A nanobody against the flagellar protein FliS

The target is FliS from a Planctomycetaceae bacterium, a member of the family of chaperones that escort flagellin for export. The site spans two helices and their adjoining loops, with exposed hydrophobic side chains in the middle and charged ones around them.

The target sequence is MSGLSAYQQVSTRQLTRIDLLVALYDTTLRSLKRGATLLIQSADEEFQQERLKATRLLLGLLSGIDPEYDEIAKNTYRLVIFALDQISEHSPRHWESAHEVISQLREGFHAIRAEANRLQATGEIPDIQAESNISLSVG

The starting nanobody is QVQLQESGGGLVQPGGSLRLSCAASGTGSLSELVGWYRQAPGKERELVASILRNGKTGYAESVEGRFTISRDNVKNTLYLQMNSLKPEDTAMYYCRDYLTNSWGQGTQVTVSS

Modelled complex:
Amino acid sequence: MSGLSAYQQVSTRQLTRIDLLVALYDTTLRSLKRGATLLIQSADEEFQQERLKATRLLLGLLSGIDPEYDEIAKNTYRLVIFALDQISEHSPRHWESAHEVISQLREGFHAIRAEANRLQATGEIPDIQAESNISLSVG
Amino acid sequence: QVQLQESGGGLVQPGGSLRLSCAASGTGSLSELVGWYRQAPGKERELVASILRNGKTGYAESVEGRFTISRDNVKNTLYLQMNSLKPEDTAMYYCRDYLTNSWGQGTQVTVSS
Repeated sequence: MSGLSAYQQVSTRQLTRIDLLVALYDTTLRSLKRGATLLIQSADEEFQQERLKATRLLLGLLSGIDPEYDEIAKNTYRLVIFALDQISEHSPRHWESAHEVISQLREGFHAIRAEANRLQATGEIPDIQAESNISLSVG
Repeated sequence: QVQLQESGGGLVQPGGSLRLSCAASGTGSLSELVGWYRQAPGKERELVASILRNGKTGYAESVEGRFTISRDNVKNTLYLQMNSLKPEDTAMYYCRDYLTNSWGQGTQVTVSS
């Protein structure tokens, strides 16, 4: 299980929030990659602007995580903090490390969304079929 | 630019308590995410605790349950309440503002038997 438990309670409304969250991850990953590229190119002024942008994006991800929810949420919070530490370094390797961590969080989240969408599109029973035995209507 | 200054360090016996403070000064205020780090001699600096403006917190496993981070957004001050102190907590403690990547000069905490 990736970091998806930090954003639990998937429903129709939650699926829309999941799409927006994936978009935030993608924007963050593009910024992390661009920052590493700017460091390699020695484009210092553009890099400083990108560092501020990437920092704000990572803070946005962090604000969406409740580290008290469960152990996976706590660990996801720590990983985003790790990424924030990495991009404080003037080093392409540190920025690449941040990119790798955030990419792993995103891929786990994306894979769960893709599987849910695939099951719905094919008419197969959603992954939450076993969880519907625990539906709130039953109590 | 925010300027950060820690205070509250000192010498304390094992099992004792200390409260660290970090005041932000200059034209800036504490940003969205602030935290405490520590560095013992010969070791790498490590994160102790972090807190968002909305009050969400994170702790290192080694201090969870013993330390409490808090912030006062009106006084623009970050705190670390340290209880049940152990010799392993001996270190220079630094506050950090993640948005500006600003660090304080540090305050020494020494826990000696």

All structures and outcomes here are computed from a structural model, so they are plausible but unverified by experiment. Numbering is sequential along each chain and follows no antibody scheme. Replacements are always in the nanobody, and each mutant is built on and compared with the working design, the best one so far.

We begin with p.Leu33Tyr/p.Asn101Glu. Leu33 in CDR1 rests against FliS Leu59, Leu62 and Ile81, while Asn101 in CDR3 grazes FliS Arg51 and Ser88. Predicted binding is greatly reduced. No reliable binding geometry emerges, so contacts cannot tell us which replacement is responsible.

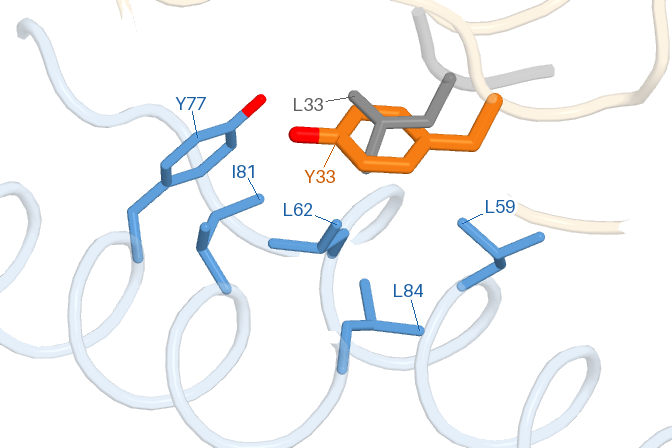
The p.Leu33Tyr replacement, with the old side chain gray, the new one orange, and FliS residues including Leu59, Leu62 and Ile81 blue. In every panel, a dashed line is a polar contact in that particular model; a bond that most other predictions lack is treated as absent in the text.

The mutant p.Leu33Met/p.Tyr98Arg/p.Asn101Leu changes the same positions along with CDR3 Tyr98, which lies on FliS Leu84. The predicted effect is strongly negative. Again the nanobody cannot be placed with confidence. A charge beside the target's leucine may be costly, but that replacement is not isolated.

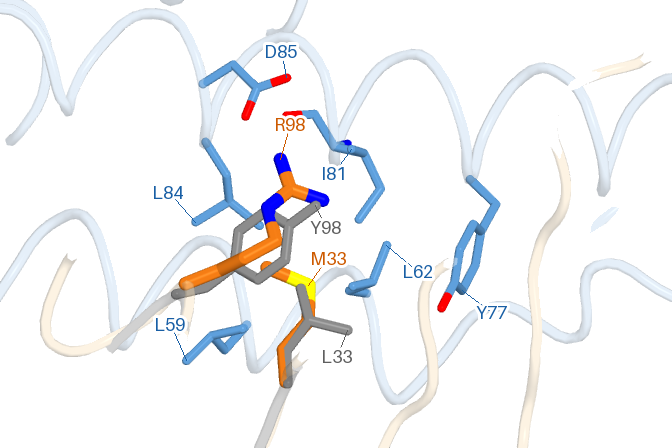
Replacements p.Leu33Met/p.Tyr98Arg, overlaid on the working design's pose, with FliS Leu59, Ile81 and Leu84.

In CDR2, p.Tyr59Trp replaces a residue whose backbone hydrogen-bonds to FliS Arg78. It is computed to be unfavorable. That bond survives, but nanobody Lys56 loses its hydrogen bond to the backbone of FliS Ile65, suggesting that the larger ring disturbs the loop.

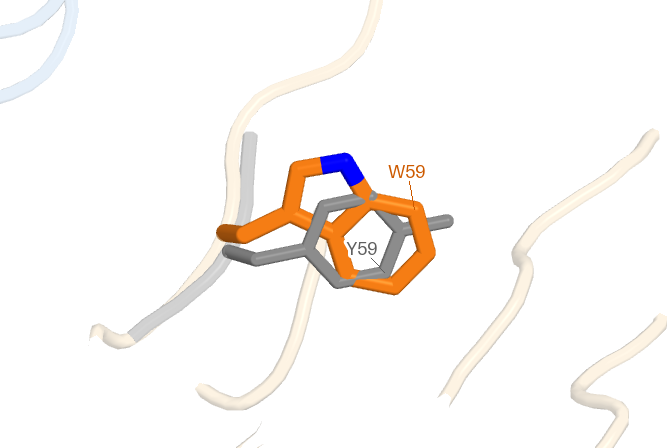
The p.Tyr59Trp replacement, with no FliS residue close enough to draw.

At the same backbone contact, p.Tyr59Phe removes only the side-chain hydroxyl. Predicted binding is essentially unchanged, and the working design keeps tyrosine. The bond to FliS Arg78 persists, and the hydroxyl appears dispensable.

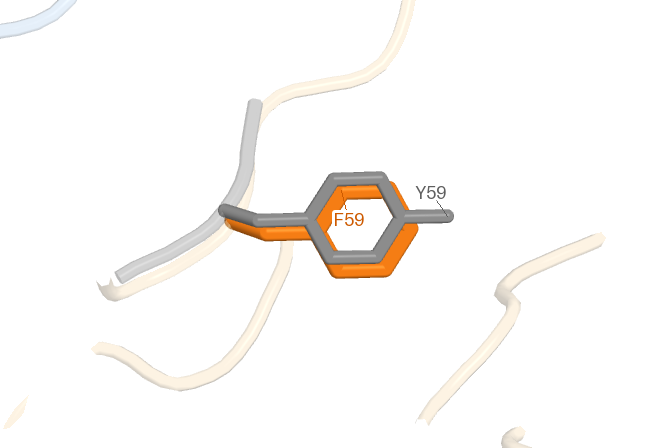
The p.Tyr59Phe replacement, with no FliS residue in drawing range.

Also in CDR2 is p.Lys56Trp/p.Gly58Tyr. Lys56 hydrogen-bonds to the backbone of FliS Ser63 and Ile65 and leans on Ile65 and Pro67, while Gly58 hardly reaches FliS Tyr77. The pair is expected to enhance affinity and enters the working design. Trp56 spreads over FliS Ser63, Ile65, Asp66, Pro67 and Tyr77, bonding to that tyrosine through its own backbone. Tyr58 covers FliS Arg78 and Ile81, and nanobody Glu32 now meets FliS Leu59. The added buried surface probably explains the gain, though neither ring can take sole credit.

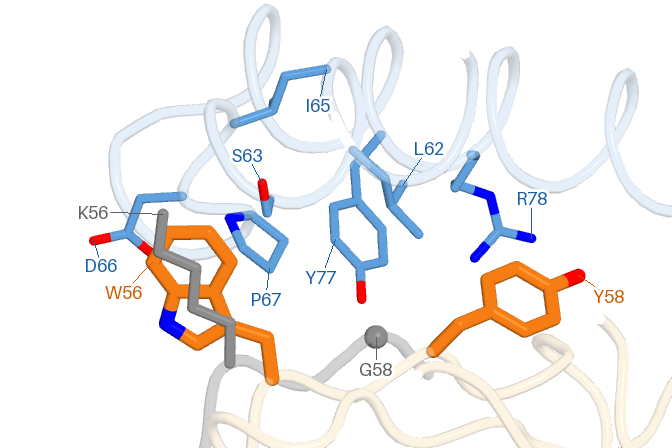
Replacements p.Lys56Trp/p.Gly58Tyr with FliS Ile65, Pro67, Tyr77 and Arg78.

With p.Tyr59Gln, the backbone partner of FliS Arg78 becomes flexible and polar. Predicted binding is reduced. Gln59 loses the hydrogen bond and only brushes FliS Lys74. Nanobody Trp56 and Tyr58 gain some packing, but its Glu32 and Leu33 lose contacts. Taken together, the variants suggest that a six-membered ring at position 59 holds this segment best.

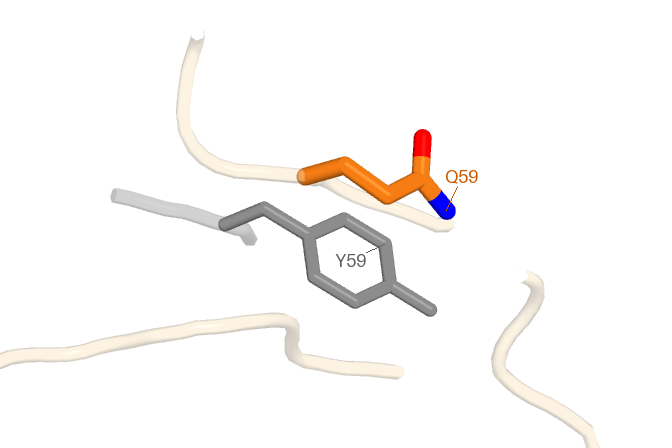
The p.Tyr59Gln replacement, with no FliS residue near enough to show.

The mutant p.Trp56Lys/p.Leu99Glu removes the indole from the target loop and alters CDR3 Leu99, which contacts FliS Leu52 and Arg56 and makes a backbone hydrogen bond to FliS Arg51. The predicted effect is negative. Lys56 recovers its bonds to the target backbone, and Glu99 forms a salt bridge with FliS Arg56, but these polar contacts apparently do not repay the lost packing.

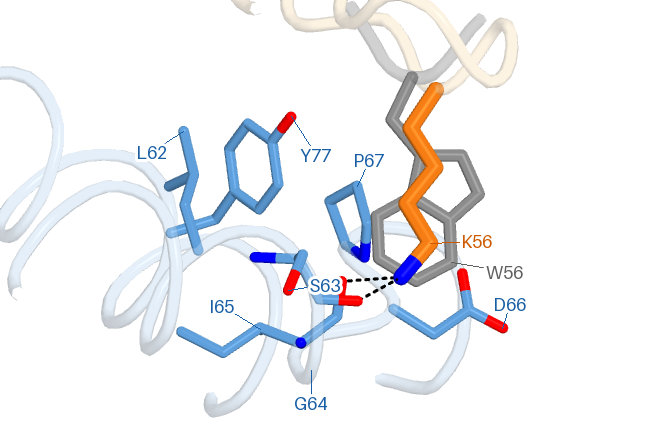
The p.Trp56Lys replacement beside FliS Ser63, Ile65, Pro67 and Tyr77.

In p.Gly28Val/p.Trp56Lys, the same reversion accompanies a change at a CDR1 glycine with no lasting target contact. It is expected to reduce affinity. Val28 makes no steady contact either, while Lys56 engages the target loop but misses FliS Tyr77. Losing tryptophan is the likelier cause, although valine could affect the shape of CDR1.

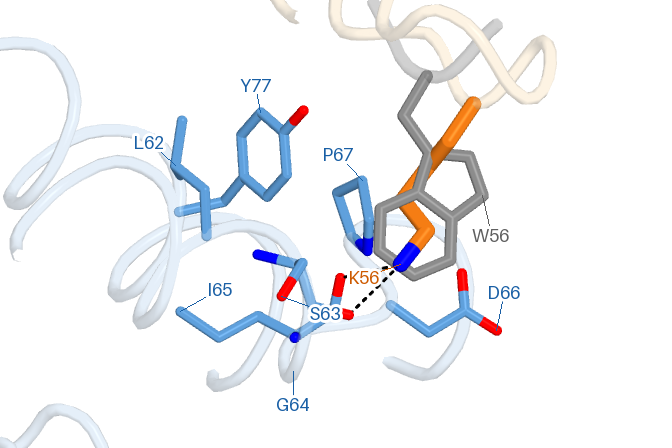
The p.Trp56Lys replacement with FliS Leu62 through Pro67 and Tyr77.

Next, p.Leu52Val/p.Tyr58Met/p.Leu99Trp shortens a CDR2 leucine seated on FliS Leu62 and Tyr77, removes the ring over FliS Arg78 and Ile81, and enlarges the residue facing FliS Leu52 and Arg56. It is computed to be highly unfavorable. No dependable complex is obtained, leaving the cause unresolved.

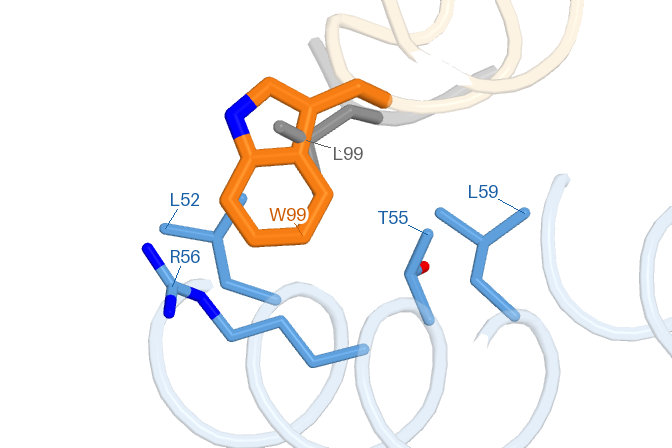
The p.Leu99Trp replacement with FliS Leu52, Thr55, Arg56 and Leu59.

On its own, p.Tyr58Arg exchanges the ring on FliS Arg78 and Ile81 for a positive charge. Predicted binding is sharply reduced. The nanobody's placement becomes uncertain, so repulsion from the target arginine is only a reasonable guess.

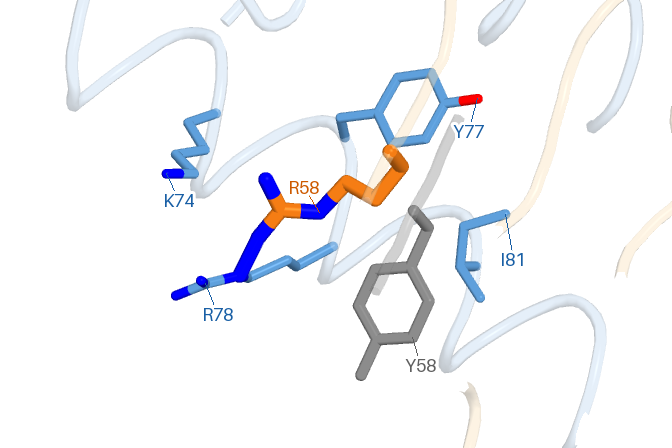
The p.Tyr58Arg replacement with FliS Lys74, Tyr77, Arg78 and Ile81.

At the base of CDR3, p.Arg96Lys replaces an arginine that initially paired with FliS Asp85 but now only skims the target's Leu84, Asp85 and Ser88. The predicted effect is positive, and lysine is carried forward. Lys96 hydrogen-bonds to FliS Ser88, perhaps because its compact amine fits where the broad guanidinium did not.

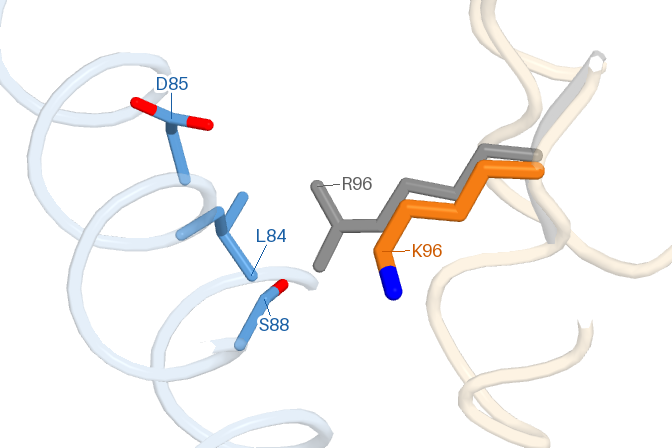
The p.Arg96Lys replacement with FliS Leu84, Asp85 and Ser88.

On this background, p.Tyr58Arg again removes the tyrosine covering FliS Arg78 and Ile81. It is expected to reduce affinity greatly. This time the complex is interpretable: Arg58 lies against FliS Tyr77 and Arg78, bringing like charges together, and nanobody Tyr59 loses its backbone bond. That supports repulsion as the explanation.

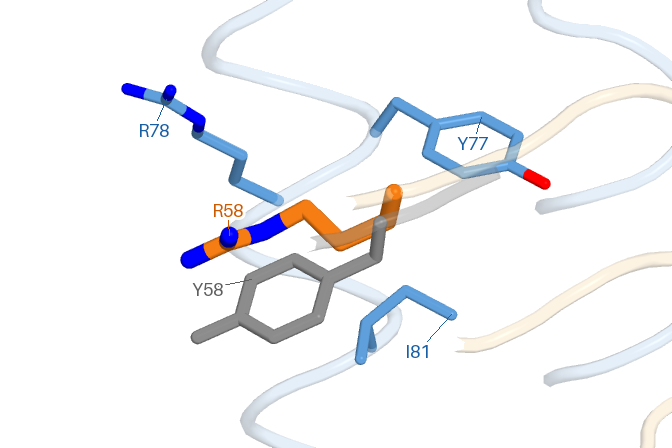
The p.Tyr58Arg replacement with FliS Tyr77, Arg78 and Ile81.

The mutant p.Trp56Arg/p.Tyr98Phe/p.Asn101Asp affects both ends of the site. Trp56 covers the target's loop and Tyr77, Tyr98 touches FliS Leu84 and bonds through its backbone to FliS Arg51, and Asn101 rests on that same arginine. Predicted binding is improved, and all three replacements join the working design. Arg56 forms a salt bridge with FliS Asp66, contacts the target's Pro67 and bonds to its Ile65 backbone. Phe98 stays on FliS Leu84, while Asp101 gains a salt bridge to FliS Arg51 and a hydrogen bond to FliS His90. Complementary charges at both edges probably outweigh the packing given up.

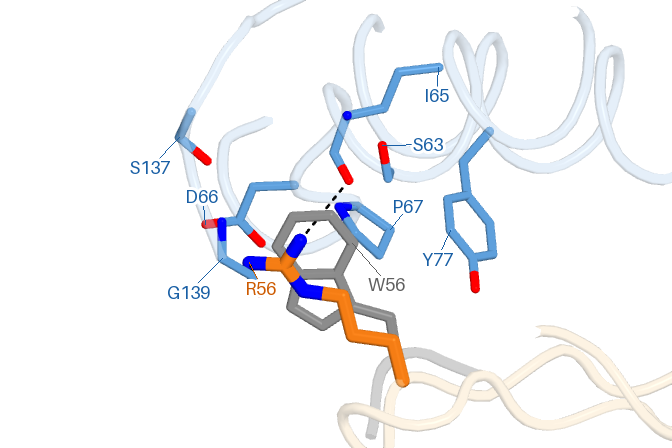
The p.Trp56Arg replacement with FliS Ile65, Asp66, Pro67 and Tyr77.

Then p.Tyr58Val/p.Phe98Tyr/p.Asp101Tyr changes the ring on FliS Arg78 and Ile81, the ring on FliS Leu84, and the partner of FliS Arg51 and His90. The predicted effect is strongly negative. Val58 touches FliS Tyr77 and Arg78 but not Ile81, which nanobody Tyr98 now reaches. Tyr101 hydrogen-bonds to FliS Thr55 and the Arg51 backbone, but cannot form the salt bridge. The missing charge and the smaller residue 58 may both contribute.

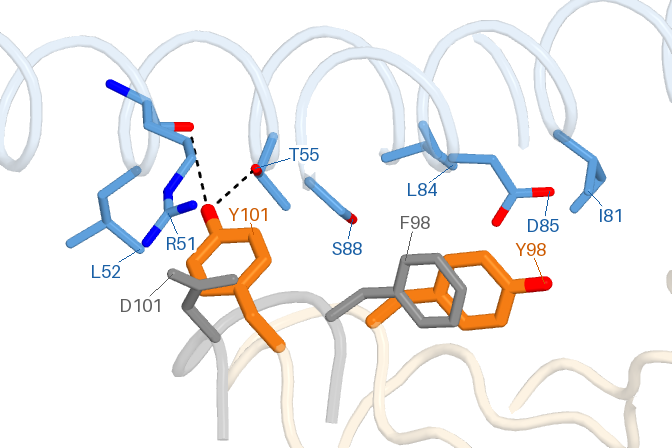
Replacements p.Phe98Tyr/p.Asp101Tyr with FliS Arg51, Thr55, Ile81 and Leu84.

In p.Leu33Thr/p.Arg56Tyr/p.Asp101Glu, the old residues respectively touch FliS Leu59, pair with FliS Asp66 and pair with FliS Arg51. The mutant is computed to be very unfavorable. It has no trustworthy docked arrangement, so we learn only that keeping an acid at 101 does not rescue this combination.

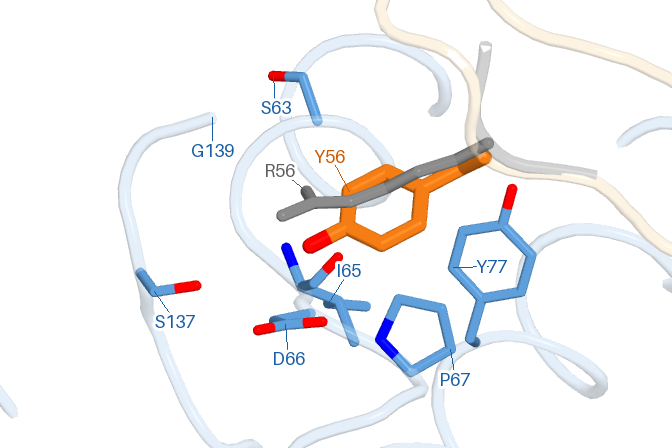
The p.Arg56Tyr replacement, overlaid on the working design's pose, with FliS Asp66, Pro67 and Tyr77.

The mutant p.Leu52Met/p.Tyr58Thr/p.Leu99Met alters the side chains lying on FliS Leu62 and Tyr77, on FliS Arg78 and Ile81, and on FliS Leu52. Predicted binding is reduced. Met99 extends across FliS Leu52, Thr55, Arg56 and Leu59, but Met52 retains only FliS Leu62, and Thr58 trades FliS Arg78 for Tyr77. Broader CDR3 contact seems not to compensate for a poorer CDR2 fit.

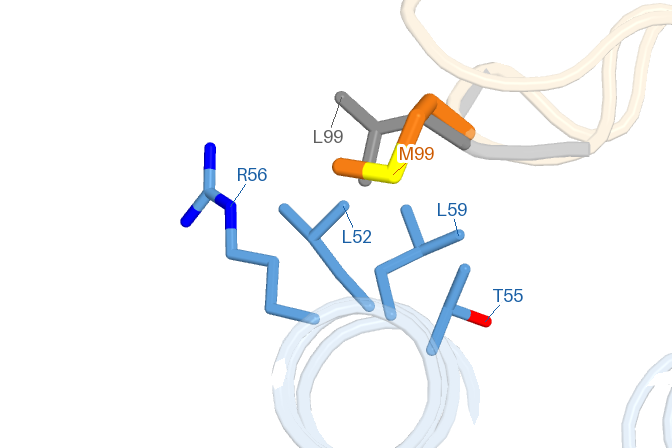
The p.Leu99Met replacement with FliS Leu52, Thr55, Arg56 and Leu59.

The single replacement p.Asp101Val removes the carboxylate that engages FliS Arg51 and His90. It is expected to reduce affinity substantially. Val101 packs against FliS Arg51 and Ser88, but the salt bridge and hydrogen bond are gone. This isolates the value of Asp101 and suggests that nonpolar contact cannot stand in for its polar interactions.

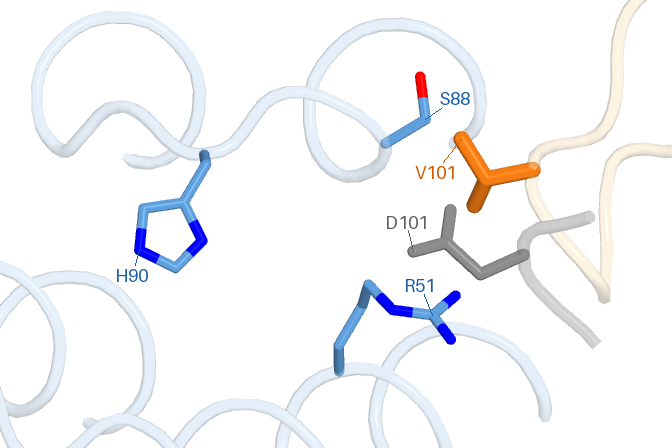
The p.Asp101Val replacement with FliS Arg51, Ser88 and His90.

In p.Leu33Tyr/p.Tyr58His/p.Phe98Trp, new aromatics replace the residues on FliS Leu59, on FliS Arg78 and Ile81, and on FliS Leu84. Predicted binding is about unchanged, and the working design stands. Tyr33 reaches FliS Leu59, Ile81 and Leu84, and Trp98 adds contact with FliS Thr55 and hydrogen bonds to the target's Arg51 and Leu84. His58 keeps only FliS Ile81, so gains and losses may cancel. Tyrosine at 33 is evidently tolerable in this setting.

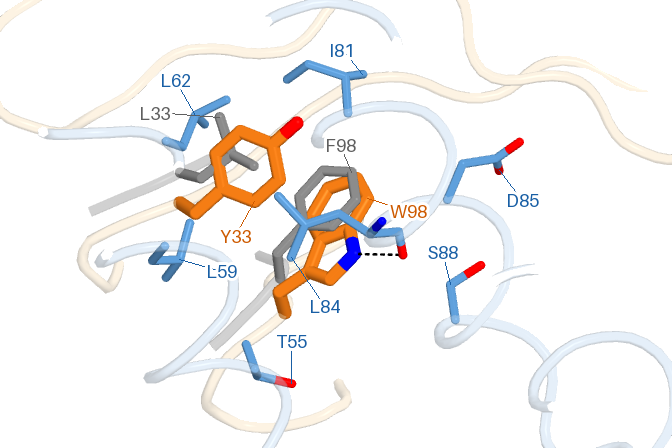
Replacements p.Leu33Tyr/p.Phe98Trp with FliS Thr55, Leu59, Ile81 and Leu84.

The best design overall carries p.Lys56Arg/p.Gly58Tyr/p.Arg96Lys/p.Tyr98Phe/p.Asn101Asp, and its predicted binding is greatly improved over the start.

Its sequence is QVQLQESGGGLVQPGGSLRLSCAASGTGSLSELVGWYRQAPGKERELVASILRNGRTYYAESVEGRFTISRDNVKNTLYLQMNSLKPEDTAMYYCKDFLTDSWGQGTQVTVSS

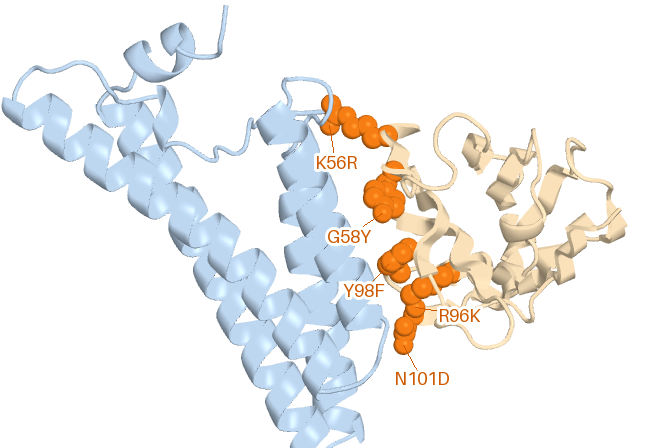
The final complex, with FliS pale blue, the nanobody pale orange, and side chains that differ from the start as orange spheres.

The predictions favor a binder that covers the hydrophobic middle of this site and matches the charges at its edges. In the middle, nanobody Leu33, Leu52, Phe98 and Leu99 supply nonpolar surface for FliS Leu59, Leu62, Leu84 and Leu52 respectively, while framework Tyr37 and Leu47 meet FliS Asp85. Nanobody position 58 does best with an aromatic ring over FliS Arg78 and Ile81, next to tyrosine or phenylalanine at 59.

At one edge, the predictions favor aspartate at nanobody position 101, facing FliS Arg51 and His90, and lysine over arginine at 96, beside FliS Ser88. At the other, position 56 suits either a tryptophan covering the target loop or an arginine pairing with FliS Asp66, though both arrive with other replacements. The clearest things to avoid in the nanobody are arginine at 58, a nonpolar substitute for Asp101, and tryptophan or glutamine at 59. Extra contacts elsewhere do not reliably make up for losing a well-placed ring or charge pair.